Sixteen Questions for a Nanobody Facing a SMI1/KNR4 Family Protein

The target is a SMI1/KNR4 family protein from Alcanivorax, possibly one domain of it.

Target sequence: MDDLIDLLRERHQGALVALELPDEDRLVEIEEQLLISLPGEYKEFLLTTGDIICGSLEPATVTDDYAHNFLPELAAQAWSQGMPRSLIPVCQAEEGVYAIGQDGQIVFWVPGEGVNEDEDWSSIWQWAREVWLES

Starting nanobody, numbered sequentially along the chain: EVQLVESGGGLVQAGGSLRLSCAASGRTHLIRRMGWFRQAPGKERTFVARISINKGNTYYADSVKGRFTISRDNAKNTVYLQMNSLKPEDTAIYYCAAALPGRPLTTYDYWGQGTQVTVSS

Predicted structure:
Amino acid sequence: MDDLIDLLRERHQGALVALELPDEDRLVEIEEQLLISLPGEYKEFLLTTGDIICGSLEPATVTDDYAHNFLPELAAQAWSQGMPRSLIPVCQAEEGVYAIGQDGQIVFWVPGEGVNEDEDWSSIWQWAREVWLES
Amino acid sequence: EVQLVESGGGLVQAGGSLRLSCAASGRTHLIRRMGWFRQAPGKERTFVARISINKGNTYYADSVKGRFTISRDNAKNTVYLQMNSLKPEDTAIYYCAAALPGRPLTTYDYWGQGTQVTVSS
């Protein structure tokens, strides 16, 4: 985790649109919109990396209500397509959604197929190291 | 970028066995799933077997269940297809395939050149 944030910031692409870090009050507002609590590791991830642009994947943002990757909008879309309400999007991908469960595990969910049983990550930090940083 | 190279094909009598290998090189740490497909002359390429890299789950086409076994050696970045009780209808070019994270189970990003397996009666 510690060296991961350093690596993400080192690879941070100069912002075409500057992103800001949320504060804890903002996360409460987001939870109210979602009607589900964010797992603690997801809150930490958002609080420490939410302003980073790295690679081709764009994790959900909570600080720009009009962004294409705004978390409540991504969640509404995924849930309307049949993703279980216990899963919260972390990152939209071309063919599915990386999502976090209540236990902090990351899965990949595909509309029409469901959760991809061949892959998971034990934490959002493992996902960020193995997928986001490499994107 | 990932490169896949198959080996171990050849000519074998019906009832015999062959072991195919697929060596992965390049950014192999990104691979989450590998599989084997086969294509007989004039036919579409069809699924044979797949293995999840991190979890070790395996799946087989019905036509090969009980005869073929897919396995992986993580240290060598290689997957194997042990083919037993071979039949003439197993004659095909066998292709190895690999998928990056975040793909549907039917989608593969990288393919090998293939290796010929011929089963004579």

Every structure and every binding outcome described here is computed; none has been measured.

Problem: What does proline in place of Gly102, in the binder's CDR3, do?

Solution: The variant is expected to be a much weaker binder, so the starting design stays the incumbent. Gly102 uses its backbone to hydrogen-bond with target residues Tyr98 and Glu119. With Pro102, the model no longer places this residue reliably against the target. Proline is bulkier and stiffer than glycine, which may be why this tight spot does not accept it.

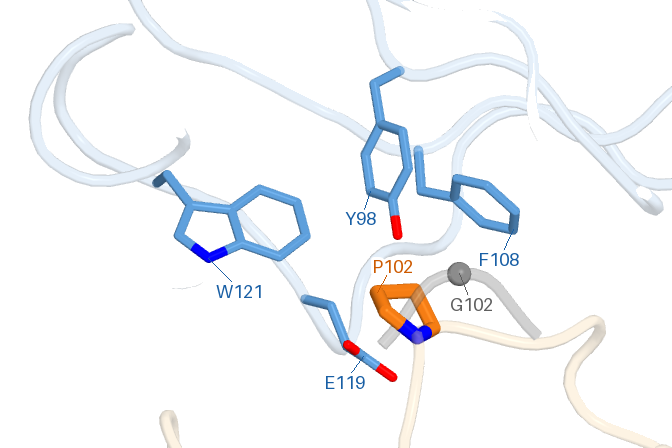
Proline in place of Gly102, with the old side chain in gray, the new one in orange and target residues Tyr98, Phe108, Glu119 and Trp121 in blue. These views use one predicted model apiece and draw its polar contacts as dashes; some don't hold up in repeat predictions, and the text doesn't count them.

Problem: Two positions along CDR3, how does tyrosine in place of Pro104 fare?

Solution: This mutation is predicted to be deleterious, and the incumbent is unchanged. Pro104 rests against the target's Glu95 and Val110. Tyr104 keeps both contacts, reaches Glu113 as well and adds a backbone hydrogen bond to Glu95. Its neighbor Leu105, however, loses both its backbone hydrogen bond to Glu113 and its packing there. The larger side chain may gain its own contacts at that neighbor's expense.

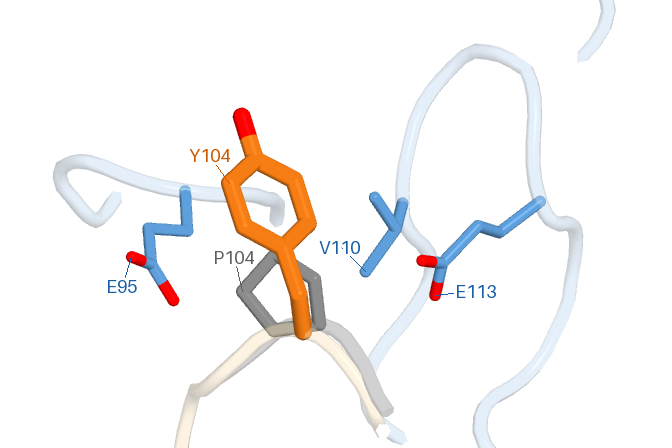
Tyrosine in place of Pro104, drawn with target residues Glu95, Val110 and Glu113.

Problem: In CDR2, what follows from histidine in place of Ser52 together with arginine in place of Tyr59?

Solution: A large predicted loss; the incumbent stands. Ser52 sits against the target's Asp118, and Tyr59 hydrogen-bonds to Glu117. In the variant, neither new residue has a dependable modelled position, so there are no contacts to reason from. Because the two mutations came together, the loss cannot be assigned to either.

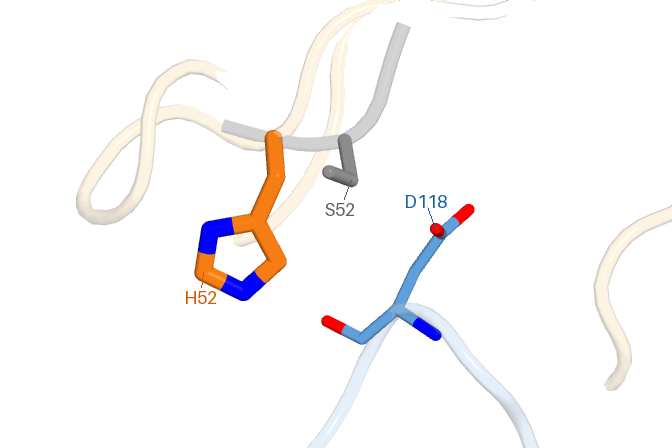
Histidine in place of Ser52, drawn with target residue Asp118.

Problem: Is Arg32, in CDR1, replaceable by asparagine?

Solution: Not according to the model: the variant is expected to be a far weaker binder, and Arg32 stays. Arg32 forms a salt bridge with the target's Glu130 and lies against Glu119. Asn32 keeps only the Glu119 contact. Nearby, Arg50 gains packing against Asp118, while Lys55 loses its own and Asn57 loses a hydrogen bond to the backbone of Glu117. Asparagine has neither the charge nor the size of arginine, which probably leaves Glu130 unanswered.

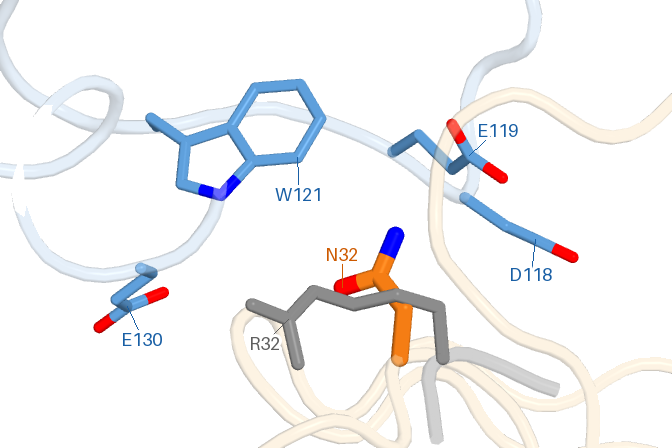
Asparagine in place of Arg32, drawn with target residues Asp118, Glu119, Trp121 and Glu130.

Problem: What if glycine replaces Arg33 while lysine replaces Arg50?

Solution: The pair is expected to hurt binding, and the incumbent remains. Arg33 makes only marginal contact with the target's Asn116 and Asp118, and Gly33 makes none that lasts. Arg50 forms salt bridges with Glu117 and Asp118, of which Lys50 keeps only the one to Asp118. Asn57 also loses its hydrogen bond to the Glu117 backbone. The reduced charge pairing may contribute, but the two mutations are not separated.

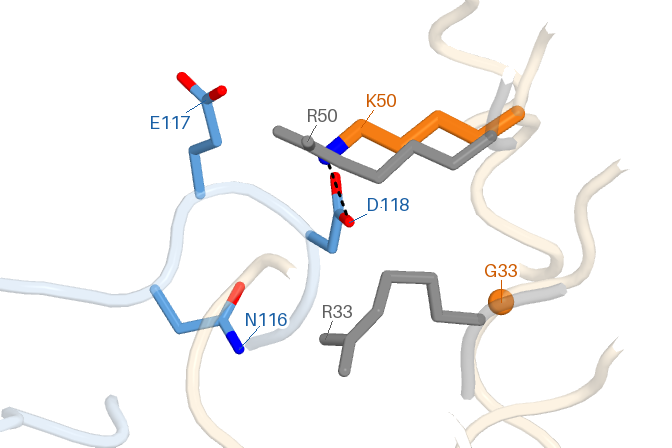
Glycine in place of Arg33 and lysine in place of Arg50, drawn with target residues Asn116, Glu117 and Asp118.

Problem: Back in CDR3, how does arginine in place of Leu105 compare?

Solution: It is predicted to be neutral, and Leu105 is kept. Leucine packs against the target's Glu113, Asn116 and Asp118, with a backbone hydrogen bond to Glu113. Arg105 keeps that bond and the Glu113 packing, then adds salt bridges to Glu113 and Glu117 and side-chain hydrogen bonds to the backbone of Glu113 and Val115. It gives up the packing on Asn116 and Asp118, and Asn57 loses its bond to the Glu117 backbone. The new charge pairing may simply be offset by those losses.

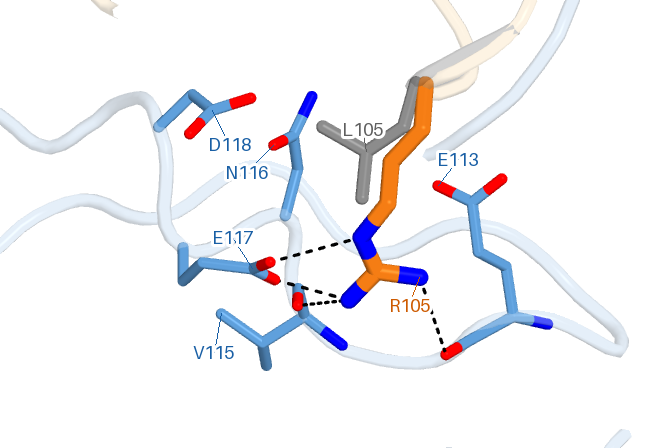
Arginine in place of Leu105, drawn with target residues Glu113, Val115, Asn116, Glu117 and Asp118.

Problem: And proline in place of the same Leu105?

Solution: The prediction is a loss, so leucine remains in the incumbent. Pro105 has only a glancing contact with the target's Glu113; the backbone hydrogen bond is gone, as is the packing on Asn116 and Asp118. Proline's compact, rigid ring probably cannot recover what leucine provides.

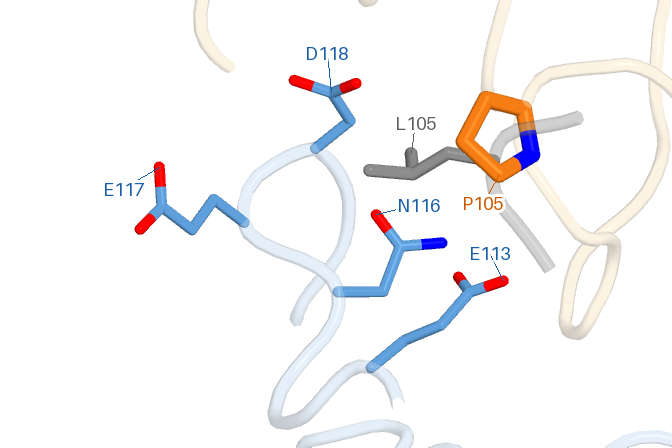
Proline in place of Leu105, drawn with target residues Glu113, Asn116, Glu117 and Asp118.

Problem: What happens when lysine replaces Gly102 and histidine replaces Leu105 at once?

Solution: The variant is predicted to be strongly deleterious and is not carried forward. Neither new residue settles into a reliable modelled position, so the backbone bonds of Gly102 to the target's Tyr98 and Glu119, and the Leu105 contacts, can no longer be counted on. Proline alone at 102 also brought a large predicted loss, which fits a site with little room for a side chain. Histidine's share remains unknown.

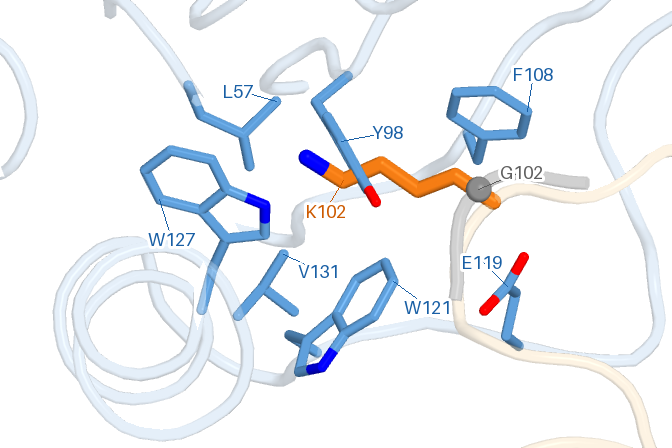
Lysine in place of Gly102, laid onto the earlier design's pose, drawn with target residues Leu57, Tyr98, Phe108, Glu119, Trp121, Trp127 and Val131.

Problem: How do phenylalanine in place of Arg32 and histidine in place of Arg50 perform together?

Solution: They are expected to make a weaker binder, and both arginines stay. Phe32 rests against the target's Glu119 and Trp121 but loses the salt bridge to Glu130. His50 touches Asp118 only lightly, in place of two salt bridges. Lys55 and Leu105 also lose packing against Asp118. The added aromatic contact seems not to repay the lost charge pairing, though the pair hides each mutation's own effect.

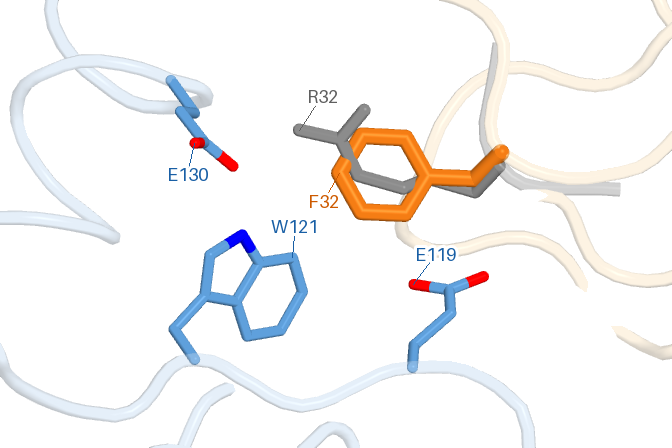
Phenylalanine in place of Arg32, drawn with target residues Glu119, Trp121 and Glu130.

Problem: What does tyrosine in place of Leu105 do?

Solution: It is predicted to be beneficial, and this variant becomes the incumbent. Tyr105 keeps the backbone hydrogen bond to the target's Glu113 and the packing on Glu113 and Asn116. It gives up packing on Asp118 and gains a side-chain hydrogen bond to the backbone of Glu117. Tyrosine's mix of ring and polar hydroxyl plausibly suits a site that offers both surface and polar groups.

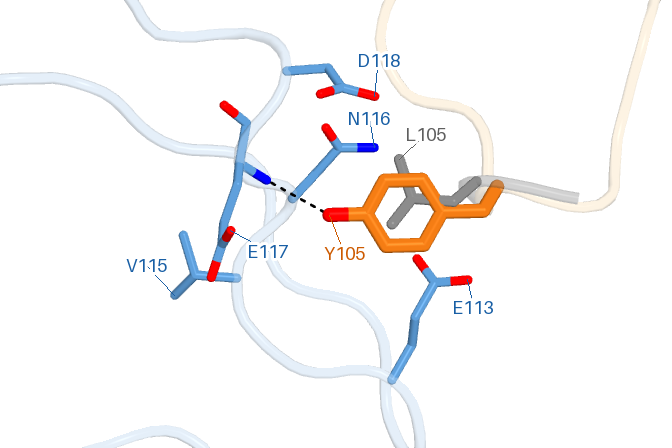
Tyrosine in place of Leu105, drawn with target residues Glu113, Val115, Asn116, Glu117 and Asp118.

Problem: With Tyr105 in place, what about lysine in place of Ser52?

Solution: A large predicted loss, so Ser52 stays. Serine packs against the target's Asp118, whereas Lys52 has no trustworthy placement. Opposite charge alone would have argued for lysine here; its length may be the difficulty, but the contacts cannot show it.

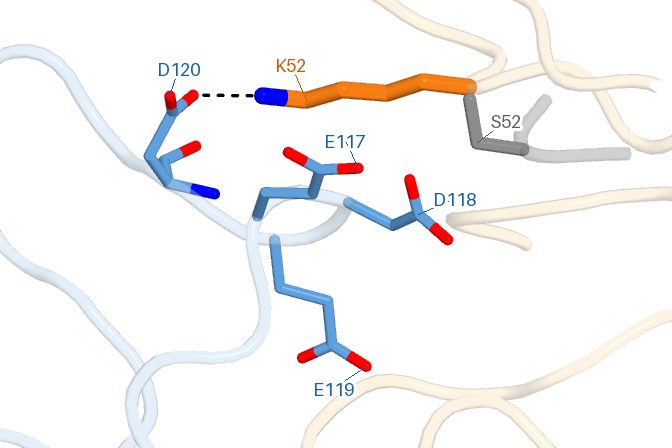
Lysine in place of Ser52, drawn with target residues Glu117, Asp118, Glu119 and Asp120.

Problem: Does arginine in place of Ser52 behave differently?

Solution: It too is expected to hurt badly, and the incumbent holds. Yet Arg52 is well supplied with modelled contacts: packing on the target's Asp118, a salt bridge to Asp120 and hydrogen bonds to the backbone of Glu117 and Asp118. Arg32 gains a bond to the Asp120 backbone, and Arg103 a backbone bond to Glu119. Against that, Lys55 and Asn57 both lose hydrogen bonds to the Glu117 backbone. A long side chain at 52 may crowd out these neighbors, though the contacts do not fully account for so large a drop.

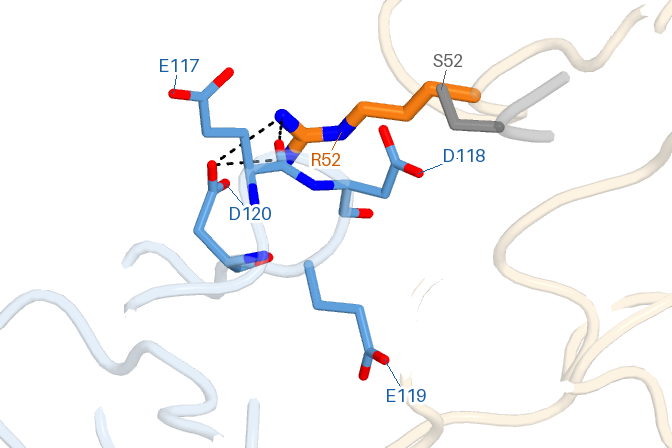
Arginine in place of Ser52, drawn with target residues Glu117, Asp118, Glu119 and Asp120.

Problem: Can valine stand in for Tyr105?

Solution: The model expects a weaker binder, and tyrosine is retained. Val105 keeps the backbone hydrogen bond and packing at the target's Glu113, but loses the Asn116 contact and the side-chain bond to the Glu117 backbone. Asn57 loses its bond to that backbone too. Valine is small and nonpolar, so it likely cannot cover the same ground.

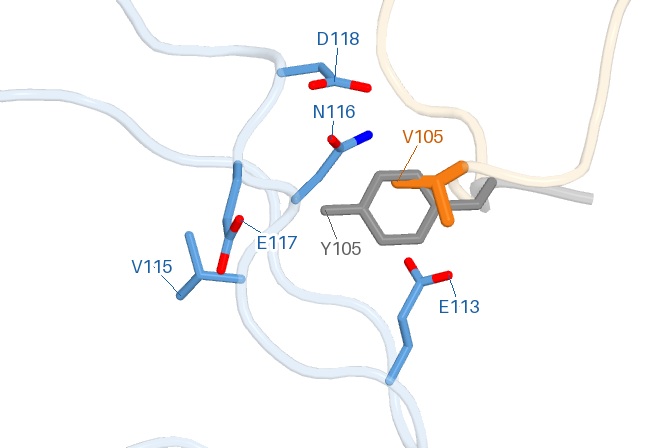
Valine in place of Tyr105, drawn with target residues Glu113, Val115, Asn116, Glu117 and Asp118.

Problem: What do tyrosine in place of Arg32 and arginine in place of Thr107 bring together?

Solution: A predicted gain; both mutations join Tyr105 in the new incumbent. Tyr32 gives up the salt bridge to the target's Glu130 but hydrogen-bonds to it and to Trp121, while packing on Glu119 and Trp121. Arg107 replaces a hydrogen bond to Glu95 with salt bridges to Glu94 and Glu95. Pro101 also gains packing on Trp121. Aromatic contact at one end and added charge pairing at the other both look favorable, but their shares are not isolated.

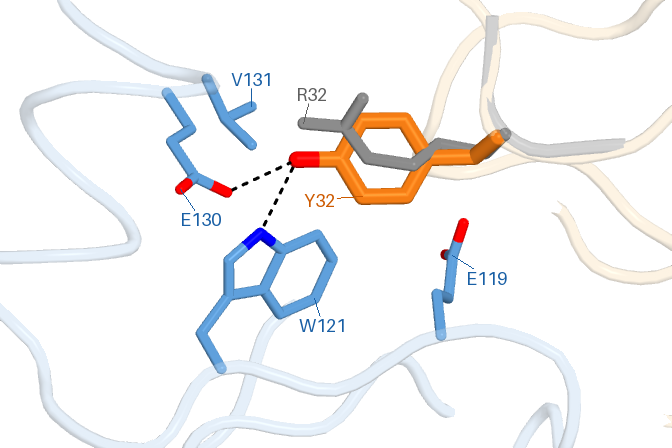
Tyrosine in place of Arg32, drawn with target residues Glu119, Trp121, Glu130 and Val131.

Problem: What is the effect of alanine in place of Ser52?

Solution: This mutation is expected to help, and Ala52 enters the incumbent. Its listed contact is the same as serine's, packing on the target's Asp118, so the contacts do not explain the gain. A small, nonpolar side chain may simply sit more comfortably here.

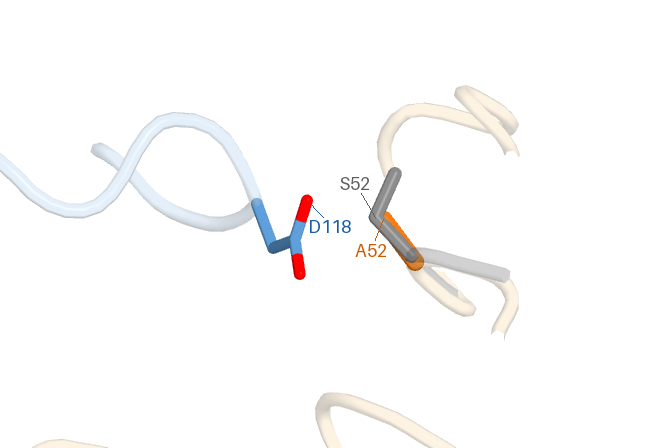
Alanine in place of Ser52, drawn with target residue Asp118.

Problem: How do arginine in place of Pro104 and asparagine in place of Arg107 fare as a pair?

Solution: They are predicted to be neutral, so the incumbent is kept. Arg104 retains packing on the target's Glu95 and Val110 and adds a backbone hydrogen bond to Glu95 and salt bridges to Glu95 and Glu113. Asn107 loses the salt bridges to Glu94 and Glu95, keeping a hydrogen bond and packing at Glu95. Tyr105 loses packing on Glu113. Moving the positive charge from 107 to 104 may roughly balance out.

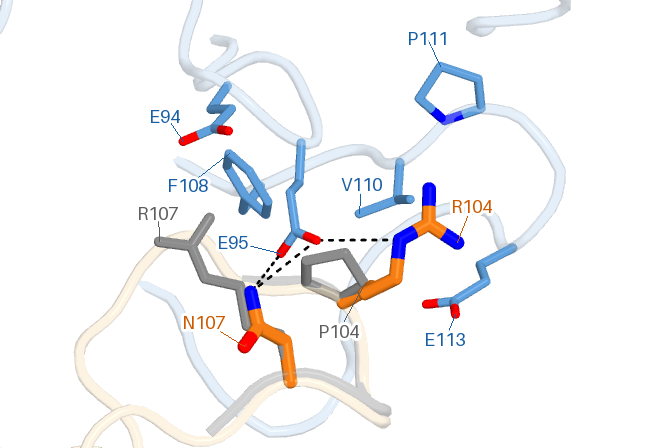
Arginine in place of Pro104 and asparagine in place of Arg107, drawn with target residues Glu94, Glu95, Phe108, Val110, Pro111 and Glu113.

The best design overall carries tyrosine in place of Arg32, alanine in place of Ser52, tyrosine in place of Leu105 and arginine in place of Thr107. It is expected to be a far stronger binder than the starting nanobody.

Final sequence: EVQLVESGGGLVQAGGSLRLSCAASGRTHLIYRMGWFRQAPGKERTFVARIAINKGNTYYADSVKGRFTISRDNAKNTVYLQMNSLKPEDTAIYYCAAALPGRPYTRYDYWGQGTQVTVSS

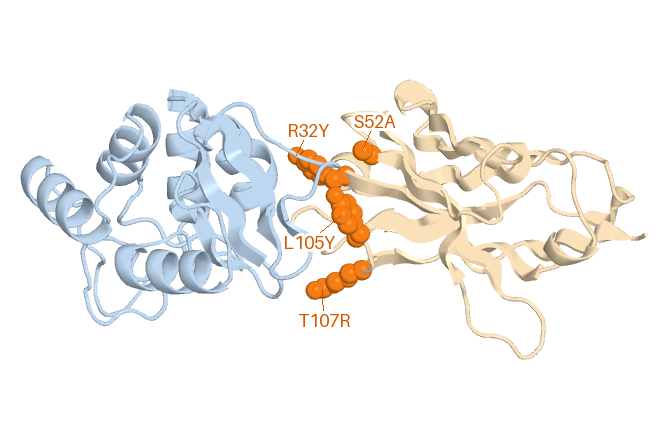
The whole final complex, with the target in pale blue, the binder in pale orange and the side chains that differ from the start as orange spheres.

What does this target want from a binder? Its modelled site is rich in glutamate and aspartate, and the predictions favor positive charge in selected places: Arg50 facing Asp118, Lys55 facing Asp120 and Arg107 facing Glu94 and Glu95. Arg50 and Arg107 were changed only in pairs, and Lys55 was never changed, so their individual worth is uncertain.

Charge is not welcome everywhere. At 52, the predictions favor small alanine over serine and count heavily against lysine and arginine. At 105 they favor tyrosine, which combines packing with a hydrogen bond to the Glu117 backbone; leucine and arginine come out level with each other, and proline and valine lose ground. At 32, tyrosine scores well in company with Arg107, reaching Trp121 and Glu130, whereas asparagine is a poor substitute for arginine.

Gly102 is best left alone: proline there is predicted to be very costly, and lysine fared no better in a pair. Pro104 also looks worth keeping, since tyrosine is predicted to hurt and arginine brought no net gain alongside Asn107. The broader lesson is to judge a new contact by what its neighbors lose, because Arg52 and Tyr104 both gained contacts and were still predicted to bind less well.